Side-chain replacements in a minibinder against a dioxygenase ferredoxin

The target was the ferredoxin subunit of a bifunctional 3-phenylpropionate/cinnamic acid dioxygenase from a Deltaproteobacteria bacterium. The sequence used was: MLIKACRTDQLKPGEALRLNMTPPVAVYRLNDGYYATEDTCTHAQASLAAGDIDLEECTVECPYHASLFDIRTGHVLSLPASRPLKTYPVKVVDNEVFVEVS

Its site consisted mostly of loops, with a few strand residues, and offered both acidic and nonpolar side chains. The starting design was a helical minibinder of 73 residues: METEEERQERRRQKFIRLFRGDVAYIKEEGMSEEEALEAFDRLERHAGKFFDDEDDAERTYNRLRDEGLRELQ

Folding the sequences together gives this model.
Amino acid sequence: MLIKACRTDQLKPGEALRLNMTPPVAVYRLNDGYYATEDTCTHAQASLAAGDIDLEECTVECPYHASLFDIRTGHVLSLPASRPLKTYPVKVVDNEVFVEVS
Amino acid sequence: METEEERQERRRQKFIRLFRGDVAYIKEEGMSEEEALEAFDRLERHAGKFFDDEDDAERTYNRLRDEGLRELQ
């Protein structure tokens, strides 16, 4: 199932948005394209779409306790989080960004 | 403009900060040795994200791991 997240011009590199669904999904714009993960930090009830994005390392830092995650893989890079983020395929069609959910 | 040397040093310092942050968290929470080693192994697996030179990554990680183990004793 594809869910429309935004148009390509609505999200610039280094920005993210939160899709209000269950579970919520964060969509990120990096220099090489768009990525999606679960939005809730695996350690605390924090929105990763509100976290700090590093475009060079392709990471997002949780705003509550600074757990660092790889945006492209969902891997945890630092404590306190220990469980990886679920990731979702992203498709861009006709300047629209879609997230593929099961 | 950032030189390549300045860029690598900035990224190395970010990895160092992450590693030392984990050590501090492990110590504060009283985490087990097994949990500490797992956290260190995770950082080692992802060190390449912060380094262009694999030998630099290995040297930096080994120094930090030795330091962290001493800190947690």
């Amino acid at each position: 199932m594809l869910i429309k997240a935004c148009r390509t011009d609505q999200l610039k590199p280094g920005e993210a948005l939160r899709l209000n669904m269950t579970p919520p999904v964060a969509v990120y714009r990096l220099n090489d394209g768009y990525y999606a993960t679960e939005d809730t930090c695996t350690h605390a009830q924090a929105s990763l779409a509100a976290g700090d994005i590093d475009l060079e390392e392709c990471t997002v830092e949780c705003p509550y306790h600074a757990s660092l995650f790889d945006i492209r893989t969902g891997h945890v890079l630092s404590l306190p989080a220990s469980r990886p983020l679920k990731t979702y395929p992203v498709k861009v069609v006709d300047n629209e960004v879609f997230v593929e959910v099961s | 403009m950032e030189t390549e040397e300045e860029r690598q040093e900035r990224r190395r310092q970010k990895f160092i900060r992450l590693f030392r942050g984990d050590v501090a968290y492990i110590k504060e929470e009283g985490m087990s040795e097994e949990e500490a080693l797992e956290a260190f192994d995770r950082l080692e697996r992802h060190a390449g994200k912060f380094f262009d030179d694999e030998d630099d990554a290995e040297r930096t990680y080994n120094r930090l791991r030795d330091e962290g183990l001493r800190e947690l004793q």

On binder helix 1, R7, R10, R11 and K14 formed salt bridges with an acidic patch comprising target D54, E56 and E57. Binder D22, Y25, I26, M31 and A39 gathered around target L79, while binder R42, H46, K49 and F50 continued the interface along helix 2. All complexes were modeled, so the structures and binding outcomes were predictions rather than measurements. Each mutant was made from, and compared with, the best design so far, called the template.

The replacement R42K was predicted to diminish binding. The arginine, on helix 2, had rested against target V76, and with lysine the model could not place the binder reliably. Because the positive charge was conserved, the reach or flat guanidinium group of arginine may have mattered. The starting design remained the template.

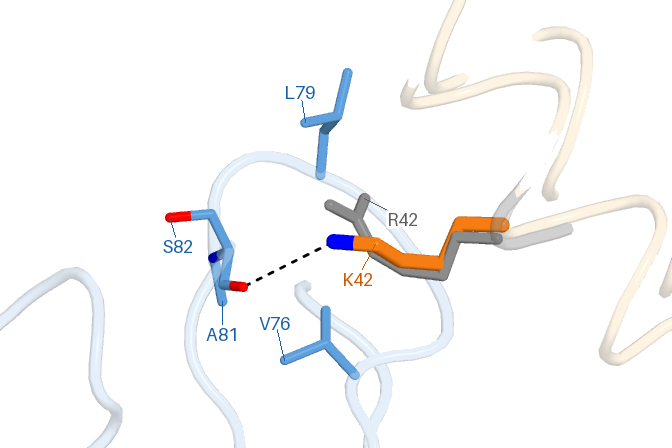
R42K near target V76, L79, A81 and S82, with the old side chain in gray, the new one in orange and target residues in blue. Only one of the repeated predictions is pictured each time, with dashes for its possible hydrogen bonds; only those that persist from model to model count as bonds in the text.

The R11G mutant was inferior by the score and was set aside. Binder R11, on helix 1, had lain against target E56 and formed salt bridges with E56 and E57. No dependable complex emerged with glycine, which removed the charged side chain and may also have loosened the helix.

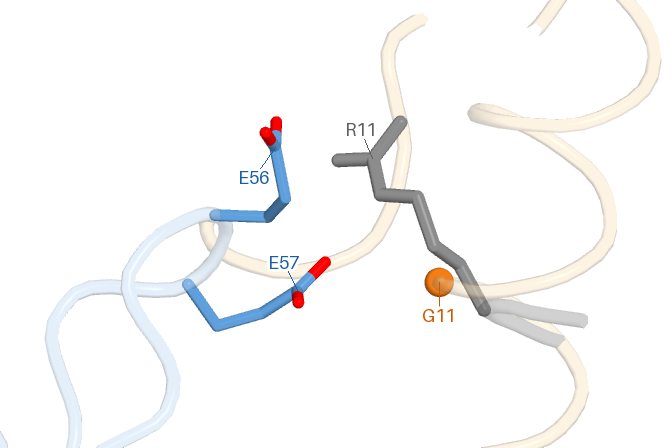
R11G with target E56 and E57.

F50M was predicted to be beneficial. Both phenylalanine and methionine reached from helix 2 to target E57, and the contact changes lay elsewhere. Binder R11 gained a salt bridge to target D54 and packing against E57, and binder R17 paired with target E61. Meanwhile, binder R10 lost its salt bridge to target E56, and binder L18 and R42 eased away from target L68 and V76, respectively. The flexible methionine may have let the helices settle differently against the acidic patch. This mutant became the template.

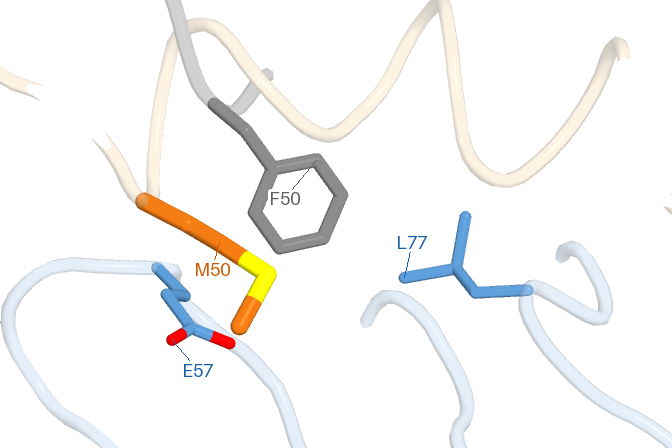
F50M with target E57 and L77.

The double mutant D22L+A39W was far less likely to bind, by the model, and was discarded. Binder D22, on helix 1, had touched target S78 and L79 and hydrogen-bonded to the L79 backbone, while binder A39 met L79 from helix 2. The mutant's placement was uncertain. A leucine side chain could not make that hydrogen bond, and tryptophan may have crowded a space suited to alanine, but the two effects could not be separated.

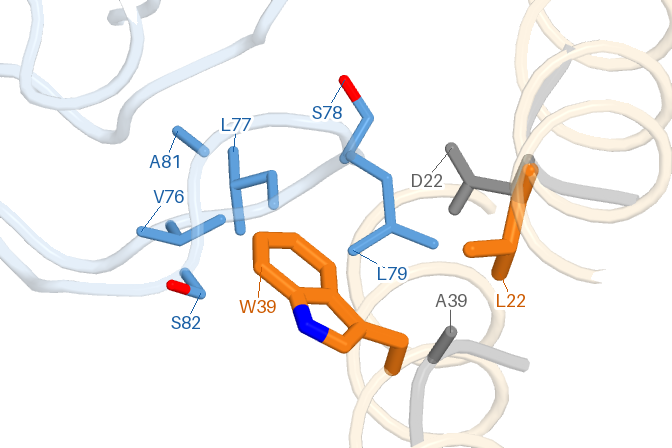
D22L+A39W laid onto the template's pose, with target V76, L77, S78, L79, A81 and S82.

E33R was predicted to be neutral. Neither side chain at this helix 2 position made a lasting contact with the target, which probably explained why even a charge reversal was tolerated. The template kept its glutamate.

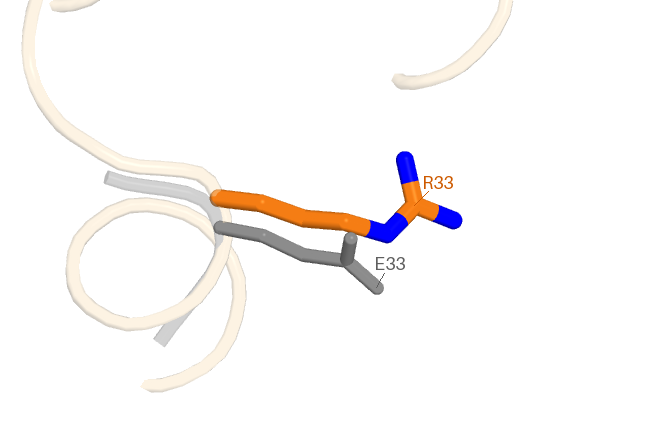
E33R, with no target residue close enough to be drawn.

K14Y was predicted to diminish binding sharply, and it was not retained. The lysine on helix 1 had formed salt bridges with target D54 and E57, whereas the mutant found no convincing position on the target. An uncharged aromatic ring was presumably a poor partner for those carboxylates.

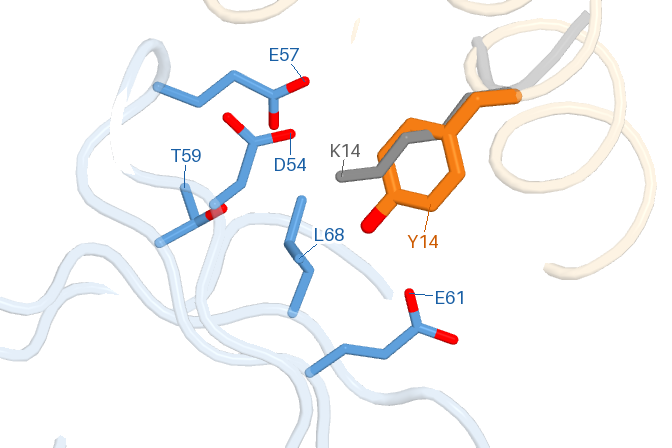
K14Y laid onto the template's pose, with target D54, E57, T59, E61 and L68.

K14E+D22T was far inferior by the score and left the template unchanged. No reliable complex was obtained. Glutamate would have brought negative charge toward target D54 and E57, the lysine's former partners, and the branched threonine may have failed to reproduce the aspartate's hydrogen bond to target L79. Either replacement, or both, could have been responsible.

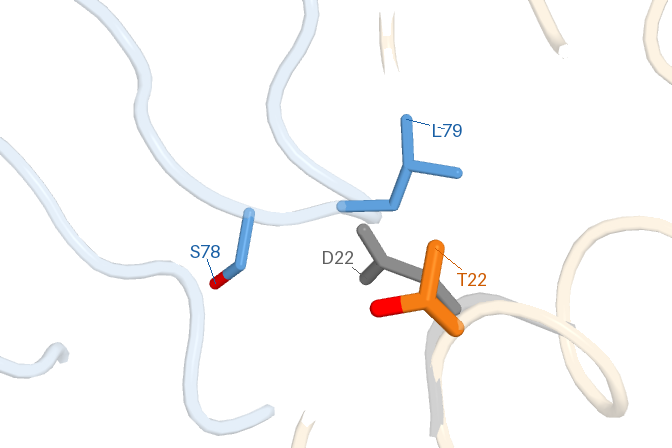
D22T from the double mutant, laid onto the template's pose, with target S78 and L79.

Together, Y25F+R42F were predicted to be strongly deleterious, and neither was kept. Binder Y25, on helix 1, had covered target L79 and P80, while binder R42 only grazed target V76, L77 and L79 in this template. The mutant could not be positioned with confidence. It lacked both a hydroxyl and a positive charge, suggesting a role for polar groups here without showing which one mattered.

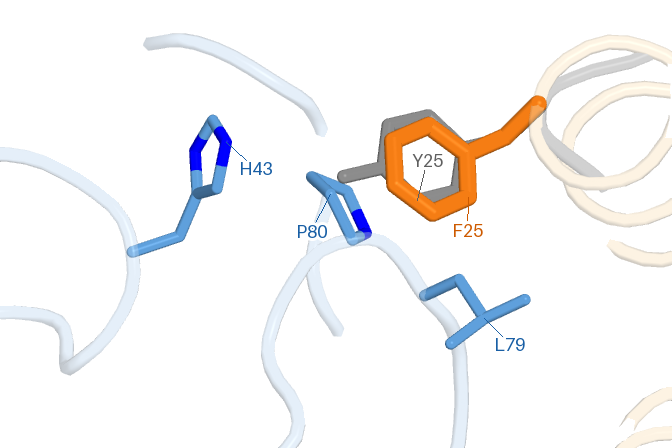
Y25F from the double mutant, laid onto the template's pose, with target H43, L79 and P80.

With D22R, the design was much less likely to bind, by the model. The aspartate had fitted against target S78 and L79 and bonded to the backbone there, but arginine gave no well-defined complex. A long, positive side chain probably did not suit so close an approach to the loop. Aspartate was retained.

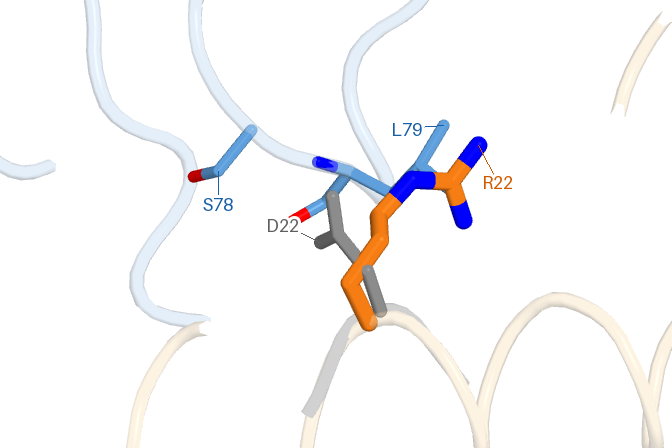
D22R laid onto the template's pose, with target S78 and L79.

D22N was predicted to diminish binding greatly. Yet asparagine preserved the packing against target S78 and L79 and the hydrogen bond to the L79 backbone, and binder K49 even gained a hydrogen bond to the backbone of target E57. The contacts therefore did not explain the result. Since the two side chains were similar in size, the charged carboxylate itself may have been important, consistent with the other mutants at this position. The template stayed as it was.

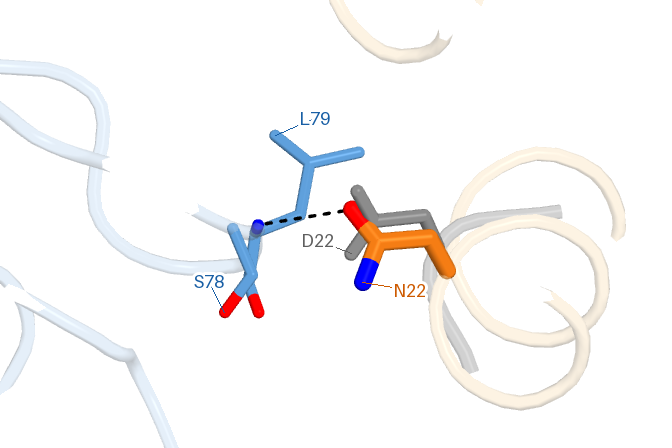
D22N with target S78 and L79.

The L43Q mutant was markedly inferior by the score and was dropped. Leucine and glutamine at this helix 2 position both merely brushed target L77 and S78. However, binder R11 lost its packing against target E57, as did binder H46 against target L77. Exchanging a hydrophobic side chain for a polar amide may have disturbed the seating of the helices.

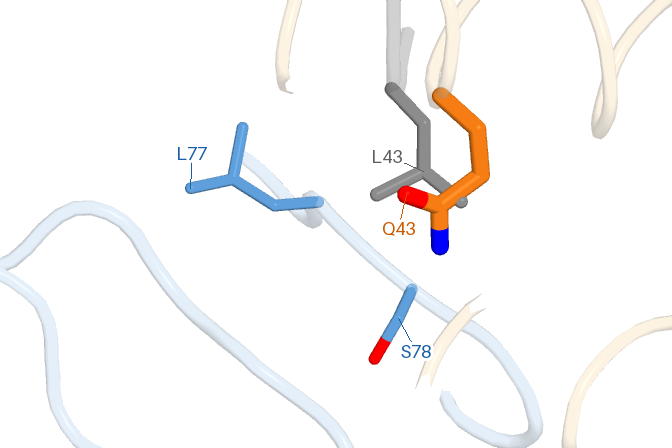
L43Q with target L77 and S78.

K49L+M50V was predicted to be highly deleterious. Both original helix 2 residues had leaned on target E57, and the lysine had formed a salt bridge with target D70. The mutant had no trustworthy placement. Loss of the charge pair was one plausible cause, and the shorter reach and lower helix propensity of valine were another. Neither replacement was carried forward.

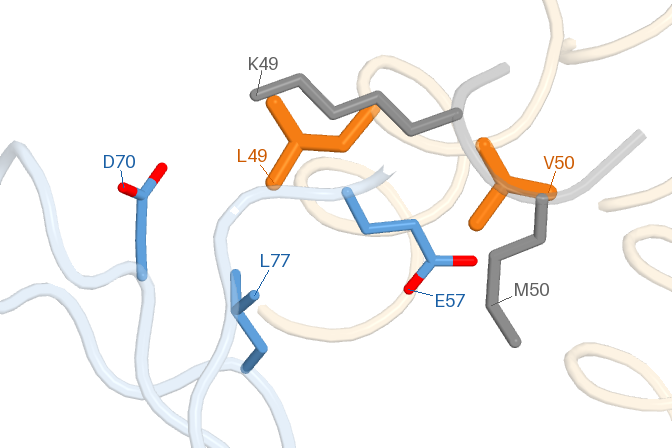
K49L+M50V with target E57, D70 and L77.

M1S+M50W was predicted to boost binding greatly and became the template. Neither methionine nor serine at the binder's N terminus engaged the target steadily. Tryptophan kept the contact that binder M50 had made with target E57 and also reached target L68, a nonpolar strand residue. The binder shifted: its R10 gained salt bridges to target E56 and E57, while its R11 lost those to target D54 and E56, along with packing against E56. Binder E2 also came near the like-charged target E56. The broad indole ring offered a plausible explanation for the gain, although neither replacement was tested alone.

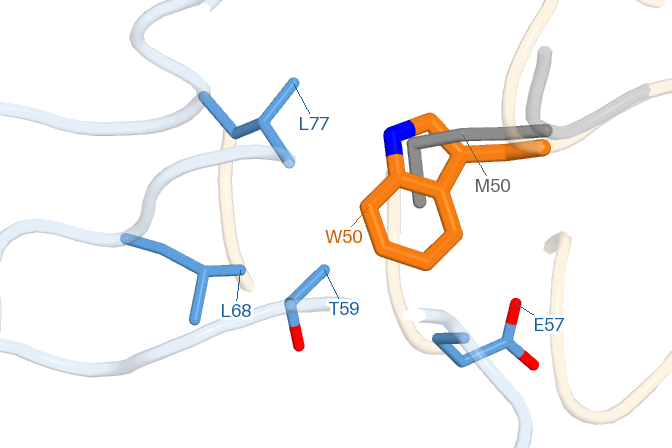
M50W with target E57, T59, L68 and L77, the old binder laid onto the new pose.

R42T left the design far less likely to bind, by the model, and was rejected. In this template the arginine lay against target S82, whereas threonine only skimmed target V76. Binder K49 also traded packing against target D70 for packing against E57. Threonine was probably too short to support this end of the target loop.

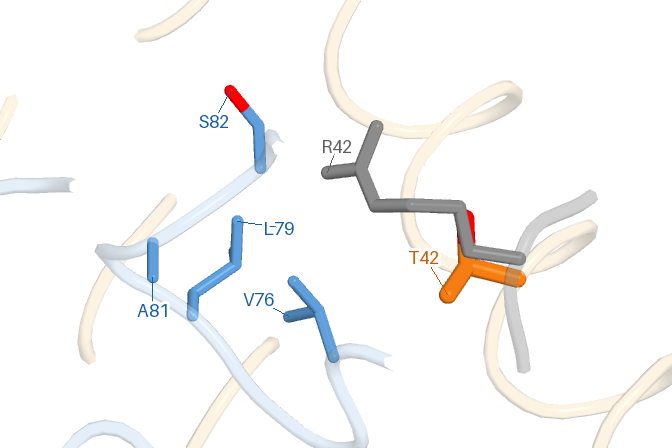
R42T with target V76, L79, A81 and S82.

The L43Y mutant was superior by the score. Leucine had made only glancing contact with target L77, but tyrosine formed a hydrogen bond to that residue's backbone. Its ring may have preserved the hydrophobic bulk that glutamine lacked while carrying a hydroxyl within reach of the loop. The replacement joined the template.

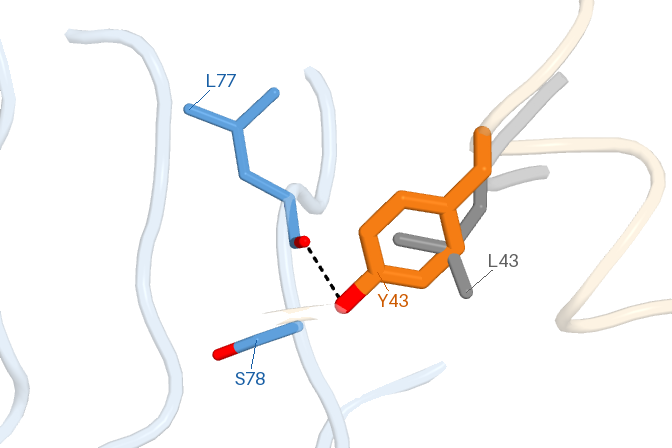
L43Y with target L77 and S78.

R42D was predicted to be severely deleterious and was not adopted. The arginine had contacted target S82, but aspartate found no steady partner, and binder A39 lost its packing against target L79. Charge reversal may have contributed, though the earlier lysine and threonine mutants suggested that the length and shape of arginine also mattered.

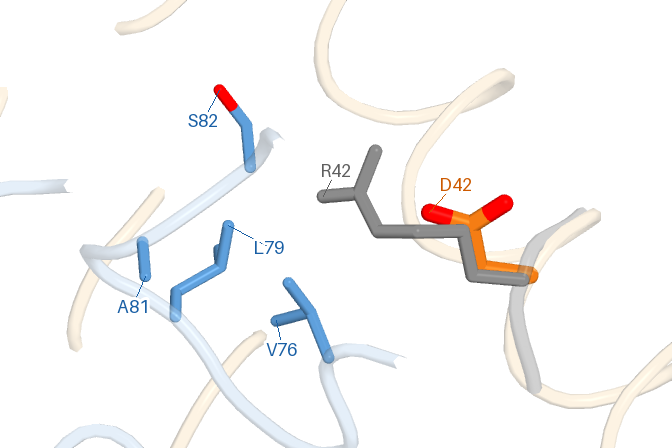
R42D with target V76, L79, A81 and S82.

The best design overall carried M1S+L43Y+F50W, with position 50 having passed through methionine. It was far superior to the starting design by the score, and its interface was modeled with confidence. Its sequence was: SETEEERQERRRQKFIRLFRGDVAYIKEEGMSEEEALEAFDRYERHAGKWFDDEDDAERTYNRLRDEGLRELQ

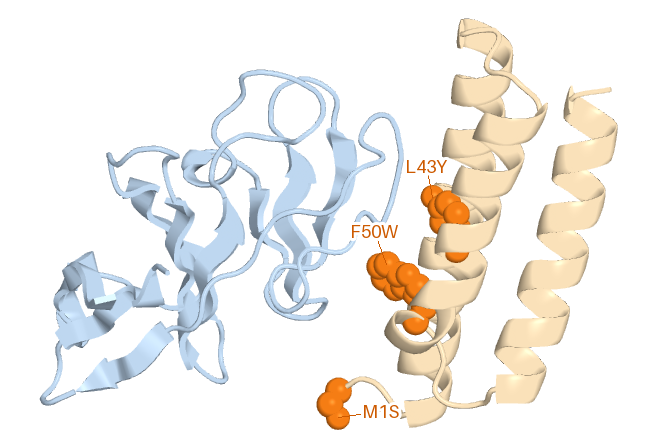
The whole final complex, with the target in pale blue, the binder in pale orange and the side chains of M1S+L43Y+F50W as orange spheres.

The predictions favored a binder that enclosed target L79 with largely nonpolar side chains, here Y25, I26, M31 and A39, and hydrogen-bonded to the same loop's backbone through binder D22 and Y43. Along helix 2, the preferred design had arginine at position 42 against target S82, histidine at 46 bonded to target H75, and lysine at 49 paired with target D70. A large aromatic side chain at 50 spanned target E57 and L68, with binder L18 also meeting L68. The acidic patch was matched by positive residues on helix 1, finally R10 and R11. Lysine was also preferred at binder position 14 when tested, although it was not among the final contacts.

The predictions disfavored replacing binder D22 or R42, even conservatively, removing positive charge opposite the acidic patch, and placing glutamine at position 43. Paired changes involving binder Y25, A39 or K49 also fared poorly, though their individual costs remained unresolved.